# Nanobody design against an integron gene cassette protein

Target, an integron gene cassette protein: MEATAQQVAEWMVSEIQAKGVVHQSDVIAYVRAHFGEAFVFVNERGNASLDKEVKKAFRKLHRGRIAWDRDGFCWGWT

Starting nanobody, numbered sequentially: EVQLVESGGGLVQPGGSLRLSCVGSGRTDDILSTGWYRQAPGQEPEFLARIFSSGYIQYADSVKGRFTISRDLAKSTVYLQMDYLKPEDTAVYYCNALLLETLELAWGQGTQVTVSS

A model of the two together, with the target as the first chain:
């Protein structure tokens, strides 16, 4: 089965709804294991991040109702 | 608004099978995902399986290989096929739907499954 950025984004919204706060490291680990490495990149500083197509789909789904907490490296409800 | 109704529960012998149905009505185009949960008396609710609008499927490890989630989009229905049932599967089974407009869950009323010889 071929994974898509939409599938990853839908899963992310669901996880945040269920858990309230979801850490980026847990998201990255799950995405690698269940969707594949294509949706994760490592930047020059060595930090893993989600692919930009995933981020785009994610923003479309949550429409600003989920916020990034840069200090905690996590997503949560606004 | 979305309403969900579960059916298909009942009494079954160990080793038997049941198929549960979760029928949605109302604004079913607003459903991002539909999940199945169960709750036995005195226990916390347990996640079983979830199917997303994109087709991605998630299972709890405890039921993987025995339970299968599927859907019929034309009927707005999500199914849970439960095989090789054990007495430990005895519980009230609920479906829910995550609604995109509100990011809230809509819950069904539940259907009783009893596995006993």
């Amino acid at each position: 089965m071929e994974a898509t950025a939409q599938q990853v984004a839908e899963w992310m919204v669901s996880e945040i709804q269920a858990k309230g706060v979801v850490h980026q490291s847990d998201v990255i680990a799950y995405v690698r294991a269940h969707f594949g490495e294509a949706f994760v990149f490592v930047n020059e500083r060595g930090n893993a991040s989600l692919d930009k197509e995933v981020k785009k789909a994610f923003r479309k789904l949550h429409r600003g109702r989920i916020a990034w907490d840069r200090d905690g490296f996590c997503w949560g409800w606004t | 608004e979305v309403q969900l109704v579960e059916s298909g529960g009942g009494l079954v012998q160990p080793g038997g099978s049941l198929r549960l149905s979760c029928v949605g009505s109302g604004r079913t185009d607003d459903i991002l995902s539909t999940g199945w949960y169960r709750q036995a008396p005195g226990q916390e609710p347990e996640f079983l399986a979830r199917i997303f609008s994109s087709g991605y499927i998630q299972y709890a490890d405890s039921v993987k290989g025995r339970f299968t989630i599927s859907r019929d989009l034309a009927k707005s229905t999500v199914y849970l096929q439960m095989d090789y049932l054990k007495p430990e599967d005895t519980a009230v089974y609920y479906c829910n739907a995550l609604l995109l407009e509100t990011l809230e869950l809509a819950w069904g009323q539940g259907t009783q499954v009893t596995v006993s010889s």

All structures and binding changes here are computed predictions, unconfirmed by measurement.

## Q58->K

Does binding go down after Q58->K?

Prediction: Yes, it goes down. In the binder's CDR2, Q58 only grazes target W11, E15 and Y30. Lysine forms a salt bridge with E15, but this apparently does not repay the cost of placing a charge here.

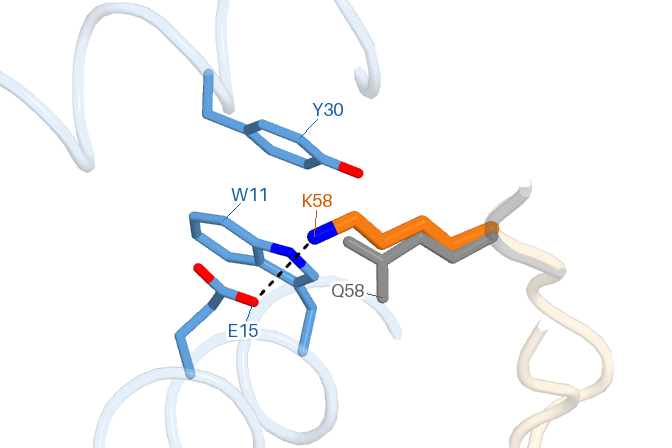
Q58->K beside target W11, E15 and Y30, with the old side chain gray, the new one orange and target residues blue. These views use one predicted model apiece and draw its polar contacts as dashes; the text follows the consensus of the predictions, so the two can differ.

## S54->A/Q58->K

Would S54->A/Q58->K disrupt binding?

Prediction: Yes, severely. CDR2's S54 rests against target Q7 and hydrogen-bonds to E10. Alanine removes its hydroxyl, but the mutant cannot be placed reliably, so contacts cannot explain why the pair fares worse than K58 alone.

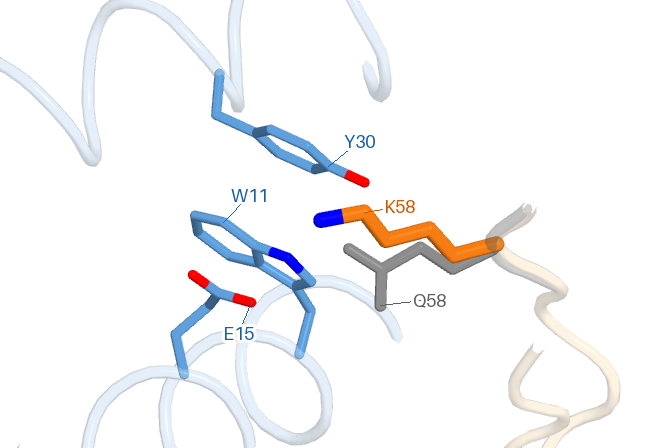
Q58->K near target W11, E15 and Y30, overlaid on the earlier design's pose.

## E101->S

Does E101->S strengthen binding?

Prediction: No, it stays about the same. This CDR3 position keeps its backbone hydrogen bond to target R65, suggesting that the acidic side chain is dispensable. Binder Q58 gains a hydrogen bond to target Y30, yet the start remains the running best.

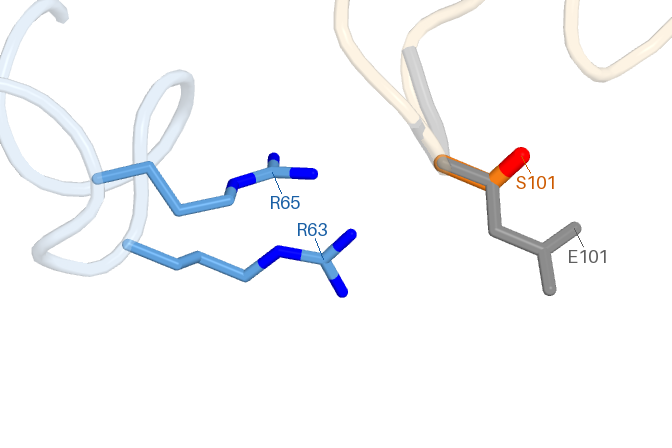
E101->S with target R63 and R65.

## Q58->K/E101->S

Is binding diminished in the Q58->K/E101->S mutant?

Prediction: Yes, diminished. The pose is too uncertain to read contacts from. Since S101 alone is neutral and K58 alone is unfavourable, lysine is the likely cause.

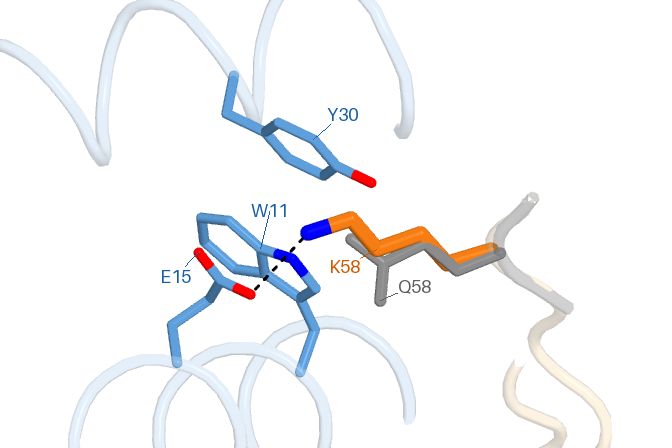
Q58->K with target W11, E15 and Y30.

## T102->Y/L105->S

How does T102->Y/L105->S affect binding?

Prediction: It is essentially unaltered. In CDR3, tyrosine only brushes target R65, as threonine did, while serine gives up most of leucine's contact with target Q17. These positions may be peripheral, or the swaps may offset each other. Neither is kept.

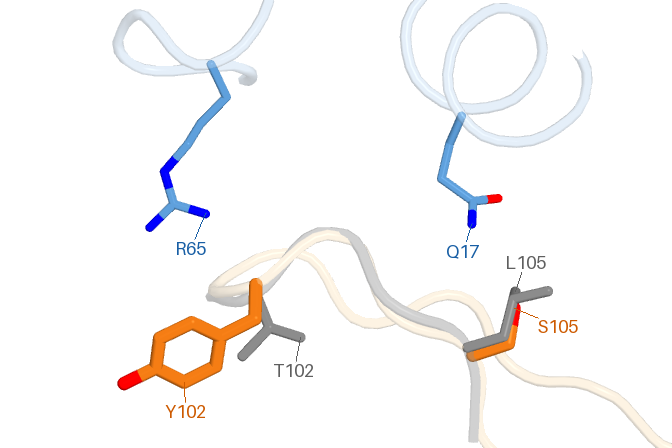
L105->S and T102->Y with target Q17 and R65.

## T102->W/L103->W

Does T102->W/L103->W bind less or more avidly than the running best?

Prediction: Far less avidly, with no dependable pose. Binder L103 normally nestles against target R65, in a loop, and W77, on a strand. Adjacent tryptophans may be too bulky here, though neither is tested alone.

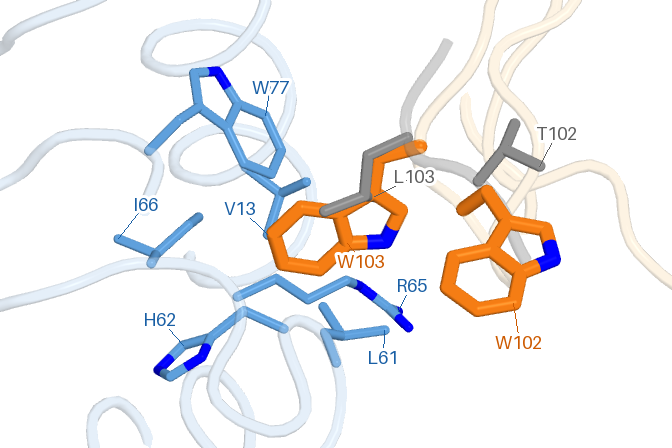
L103->W and T102->W near target V13, L61, H62, R65, I66 and W77.

## I57->L

Does binding drop after I57->L?

Prediction: No, it stays level. Neither side chain at this CDR2 position makes lasting contact with the target. A salt bridge appears between binder E101 and target R63 without evident benefit, and the swap is not kept.

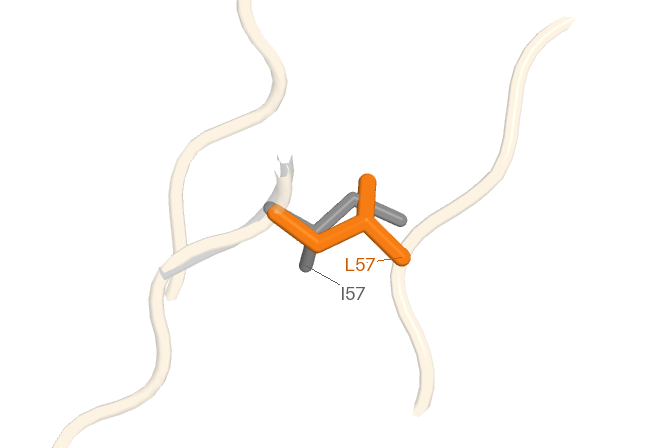
I57->L, with no target residue close enough to draw.

## S54->A/E101->S

Would S54->A/E101->S disrupt binding?

Prediction: No, it greatly enhances binding, and this mutant becomes the running best. A54 loses serine's side-chain hydrogen bond to target E10 but keeps the backbone one, adds another to Q7, and touches Q6 as well as Q7. Binder S101 still holds target R65 through the backbone, and binder Q58 bonds to target Y30.

A small methyl group may let CDR2 settle closer to the target helix. S101 alone is neutral, which points toward A54, but alanine is never tested alone and fares badly alongside K58, so the gain belongs to the pair.

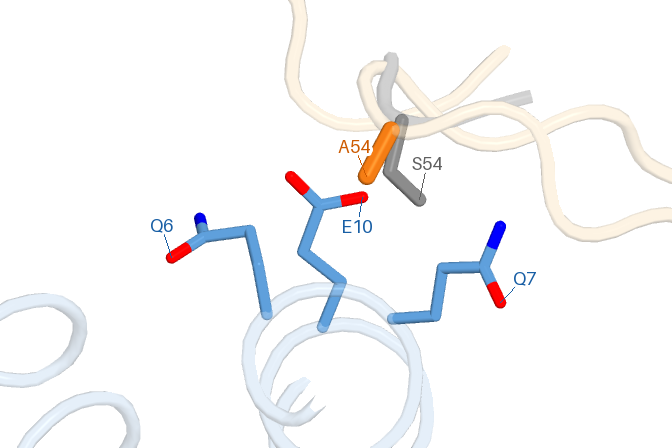
S54->A with target Q6, Q7 and E10.

## L98->T/L105->V

Does L98->T/L105->V strengthen binding?

Prediction: No, it gets much weaker, and the pose is unresolved. Both CDR3 leucines lie against target Q17, with L98 also covering S14. Shorter, beta-branched side chains may fail to reach this helix. Position 105 has accepted serine in another pair, which casts more suspicion on T98.

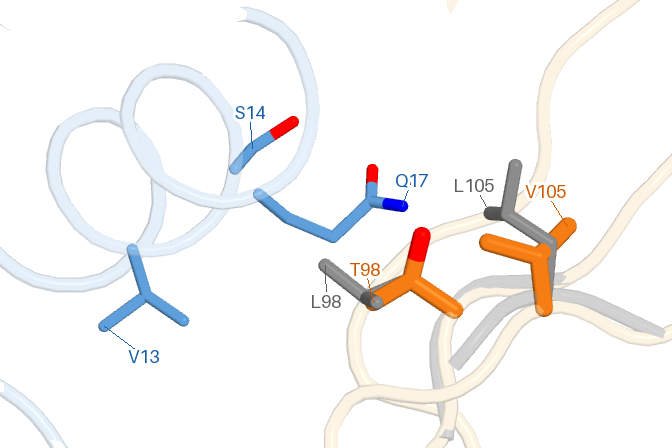
L98->T and L105->V near target V13, S14 and Q17, overlaid on the earlier design's pose.

## L32->R/Y56->V

Is binding diminished in the L32->R/Y56->V mutant?

Prediction: Yes, greatly, and no trustworthy pose emerges. CDR1's L32 leans on target E10 and V13. CDR2's Y56 fits among target Q7, W11, Y30 and F35, hydrogen-bonding to Y30. Either adding charge at the first site or removing the ring at the second could be responsible.

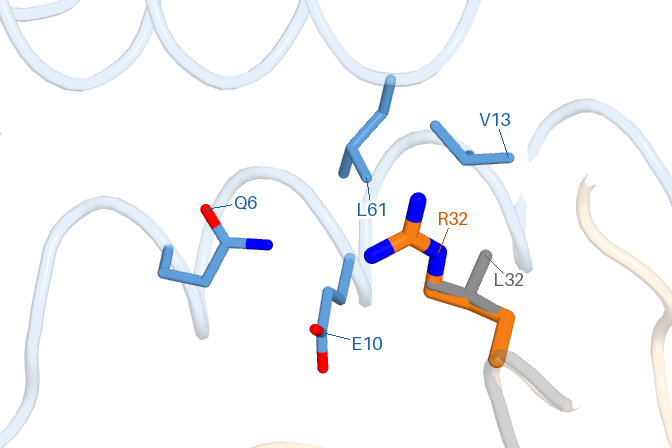
L32->R near target Q6, E10, V13 and L61, overlaid on the earlier design's pose.

## Q58->K/L100->R

What is the effect of Q58->K/L100->R on binding?

Prediction: Strongly unfavourable, with the placement uncertain. In the running best, Q58 bonds to target Y30, while CDR3's L100 meets target L61 and makes a backbone hydrogen bond to R65. K58 is already suspect, and arginine may additionally clash with the nonpolar L61 and positive R65.

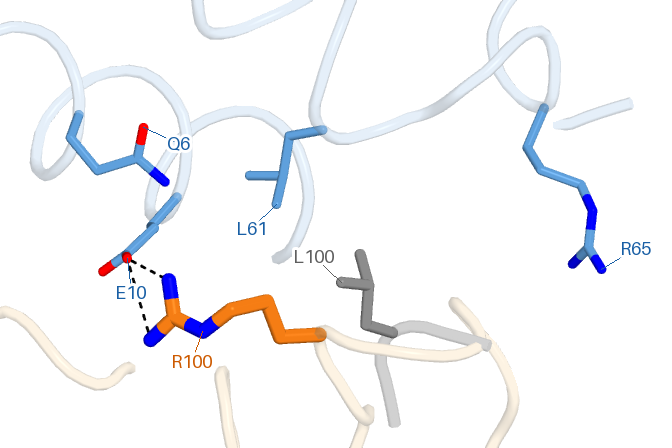
L100->R with target Q6, E10, L61 and R65.

## S33->A

Does S33->A bind less or more avidly than the running best?

Prediction: More avidly, making it the new running best. Neither serine nor alanine at this CDR1 position touches the target consistently, so contacts do not explain the gain. Alanine might help position the binder's neighbouring L32.

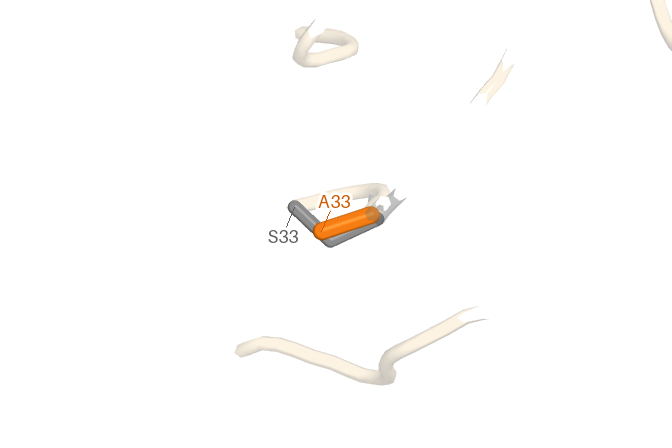
S33->A, with no target residue near enough to show.

## Y56->R/L100->I

Does binding go down after Y56->R/L100->I?

Prediction: Yes, sharply. R56 touches target F35 and bonds to the backbone of H34, but loses tyrosine's contacts with Q7, W11 and Y30. I100 retains the backbone bond to target R65 while releasing L61, which binder L32 now meets. Binder A54 also leaves target Q6. Either swap could contribute to the loss.

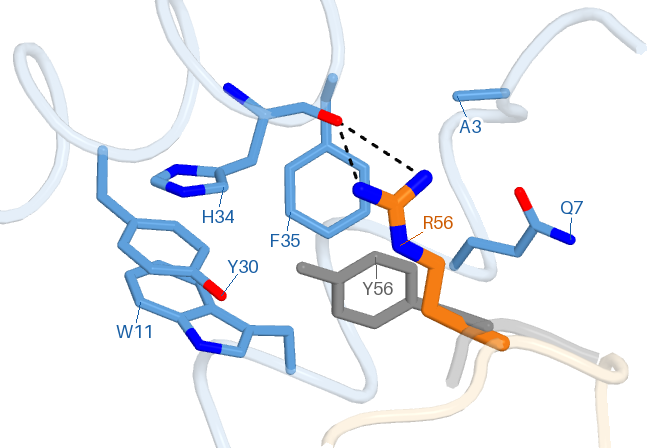
Y56->R with target A3, Q7, W11, Y30, H34 and F35.

## Y56->I

Would Y56->I disrupt binding?

Prediction: Yes, severely. Isoleucine still reaches target Q7 and F35 but loses W11 and Y30, including the hydrogen bond. This lone swap suggests that hydrophobicity is not enough: the aromatic patch seems to need tyrosine's broad ring, its hydroxyl, or both.

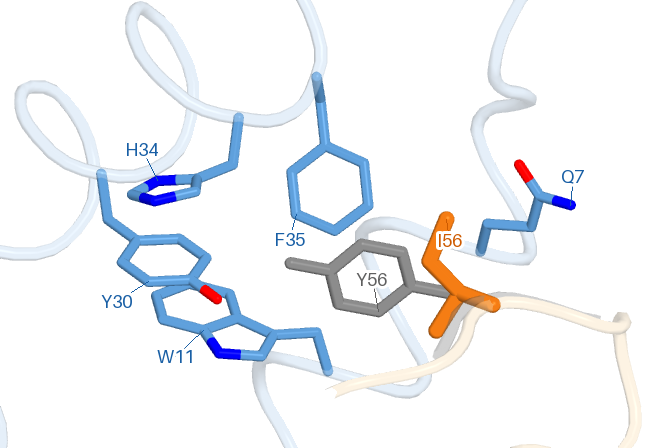
Y56->I with target Q7, W11, Y30, H34 and F35.

## L98->F/L100->Y

Does L98->F/L100->Y strengthen binding?

Prediction: No, it gets much weaker. F98 adds target V13 to its contacts with S14 and Q17, and Y100 keeps target L61. However, the backbone bonds at binder positions 100 and 101 move from target R65 to R63, binder L32 loses target V13, and binder Q58 loses its bond to target Y30. The larger rings appear to shift the whole fit.

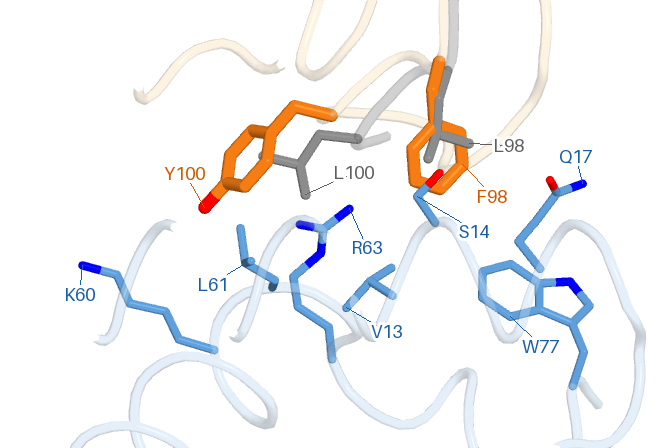
L98->F and L100->Y near target V13, S14, Q17, K60, L61, R63 and W77.

## L32->N/L100->W

Is binding diminished in the L32->N/L100->W mutant?

Prediction: Yes, greatly, and the complex cannot be modelled with confidence. Asparagine puts a polar group where leucine met target V13, and tryptophan may crowd target L61. Their effects cannot be separated.

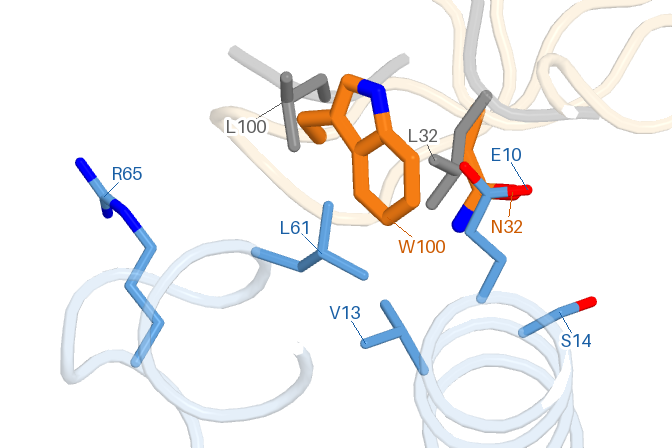
L100->W and L32->N near target E10, V13, S14, L61 and R65.

## Y56->T

How does Y56->T affect binding?

Prediction: Binding suffers badly. Of tyrosine's target partners, threonine retains only F35, and its hydroxyl presumably falls short of Y30. Binder S53 also loses its backbone bond to target E10, and binder A54 leaves target Q6, suggesting that Y56 helps seat the entire loop.

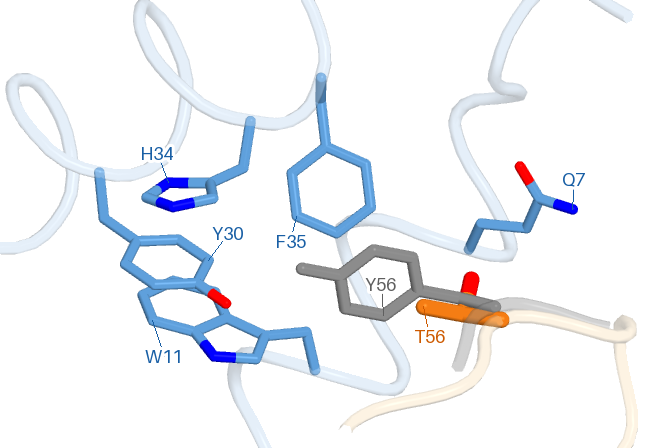
Y56->T with target Q7, W11, Y30, H34 and F35.

## The overall best design

The best design carries S33->A/S54->A/E101->S. It has a confidently modelled interface and is predicted to bind far better than the start.

Final sequence: EVQLVESGGGLVQPGGSLRLSCVGSGRTDDILATGWYRQAPGQEPEFLARIFSAGYIQYADSVKGRFTISRDLAKSTVYLQMDYLKPEDTAVYYCNALLLSTLELAWGQGTQVTVSS

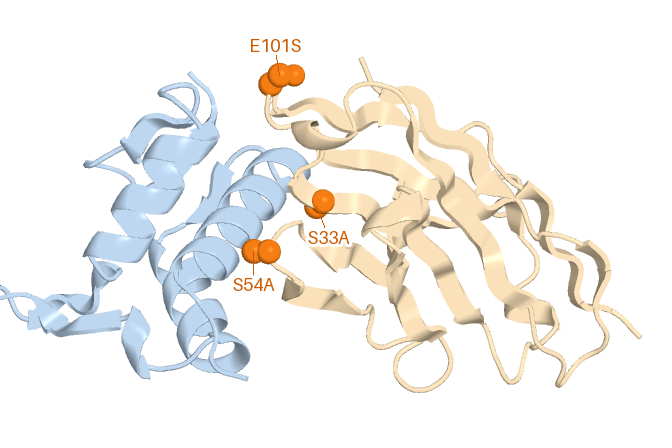
The final complex, with the target pale blue, the binder pale orange and the changed side chains as orange spheres.

## What this target wants from a binder

The predictions favor tyrosine at binder position 56, against the target's aromatic W11, Y30 and F35. Beside it, binder F52 covers target E10, W11 and S14, while S53 and a small A54 hold the helix through backbone hydrogen bonds. Alanine at 54 is favored together with serine at 101, as is alanine at 33, away from the contact surface. Neutral Q58 suits target Y30.

Medium-sized nonpolar side chains are favored at binder positions 32, 98, 100 and 103, where leucines meet target V13, Q17, L61 and W77, though this evidence comes from paired swaps. The backbone at 100 and 101 should stay bonded to target R65. Positions 57, 102 and 105 appear more tolerant.

The predictions argue against replacing Y56, placing lysine at 58, or putting bulky rings or charges in place of the central leucines. An added salt bridge or extra contact does not by itself improve predicted binding.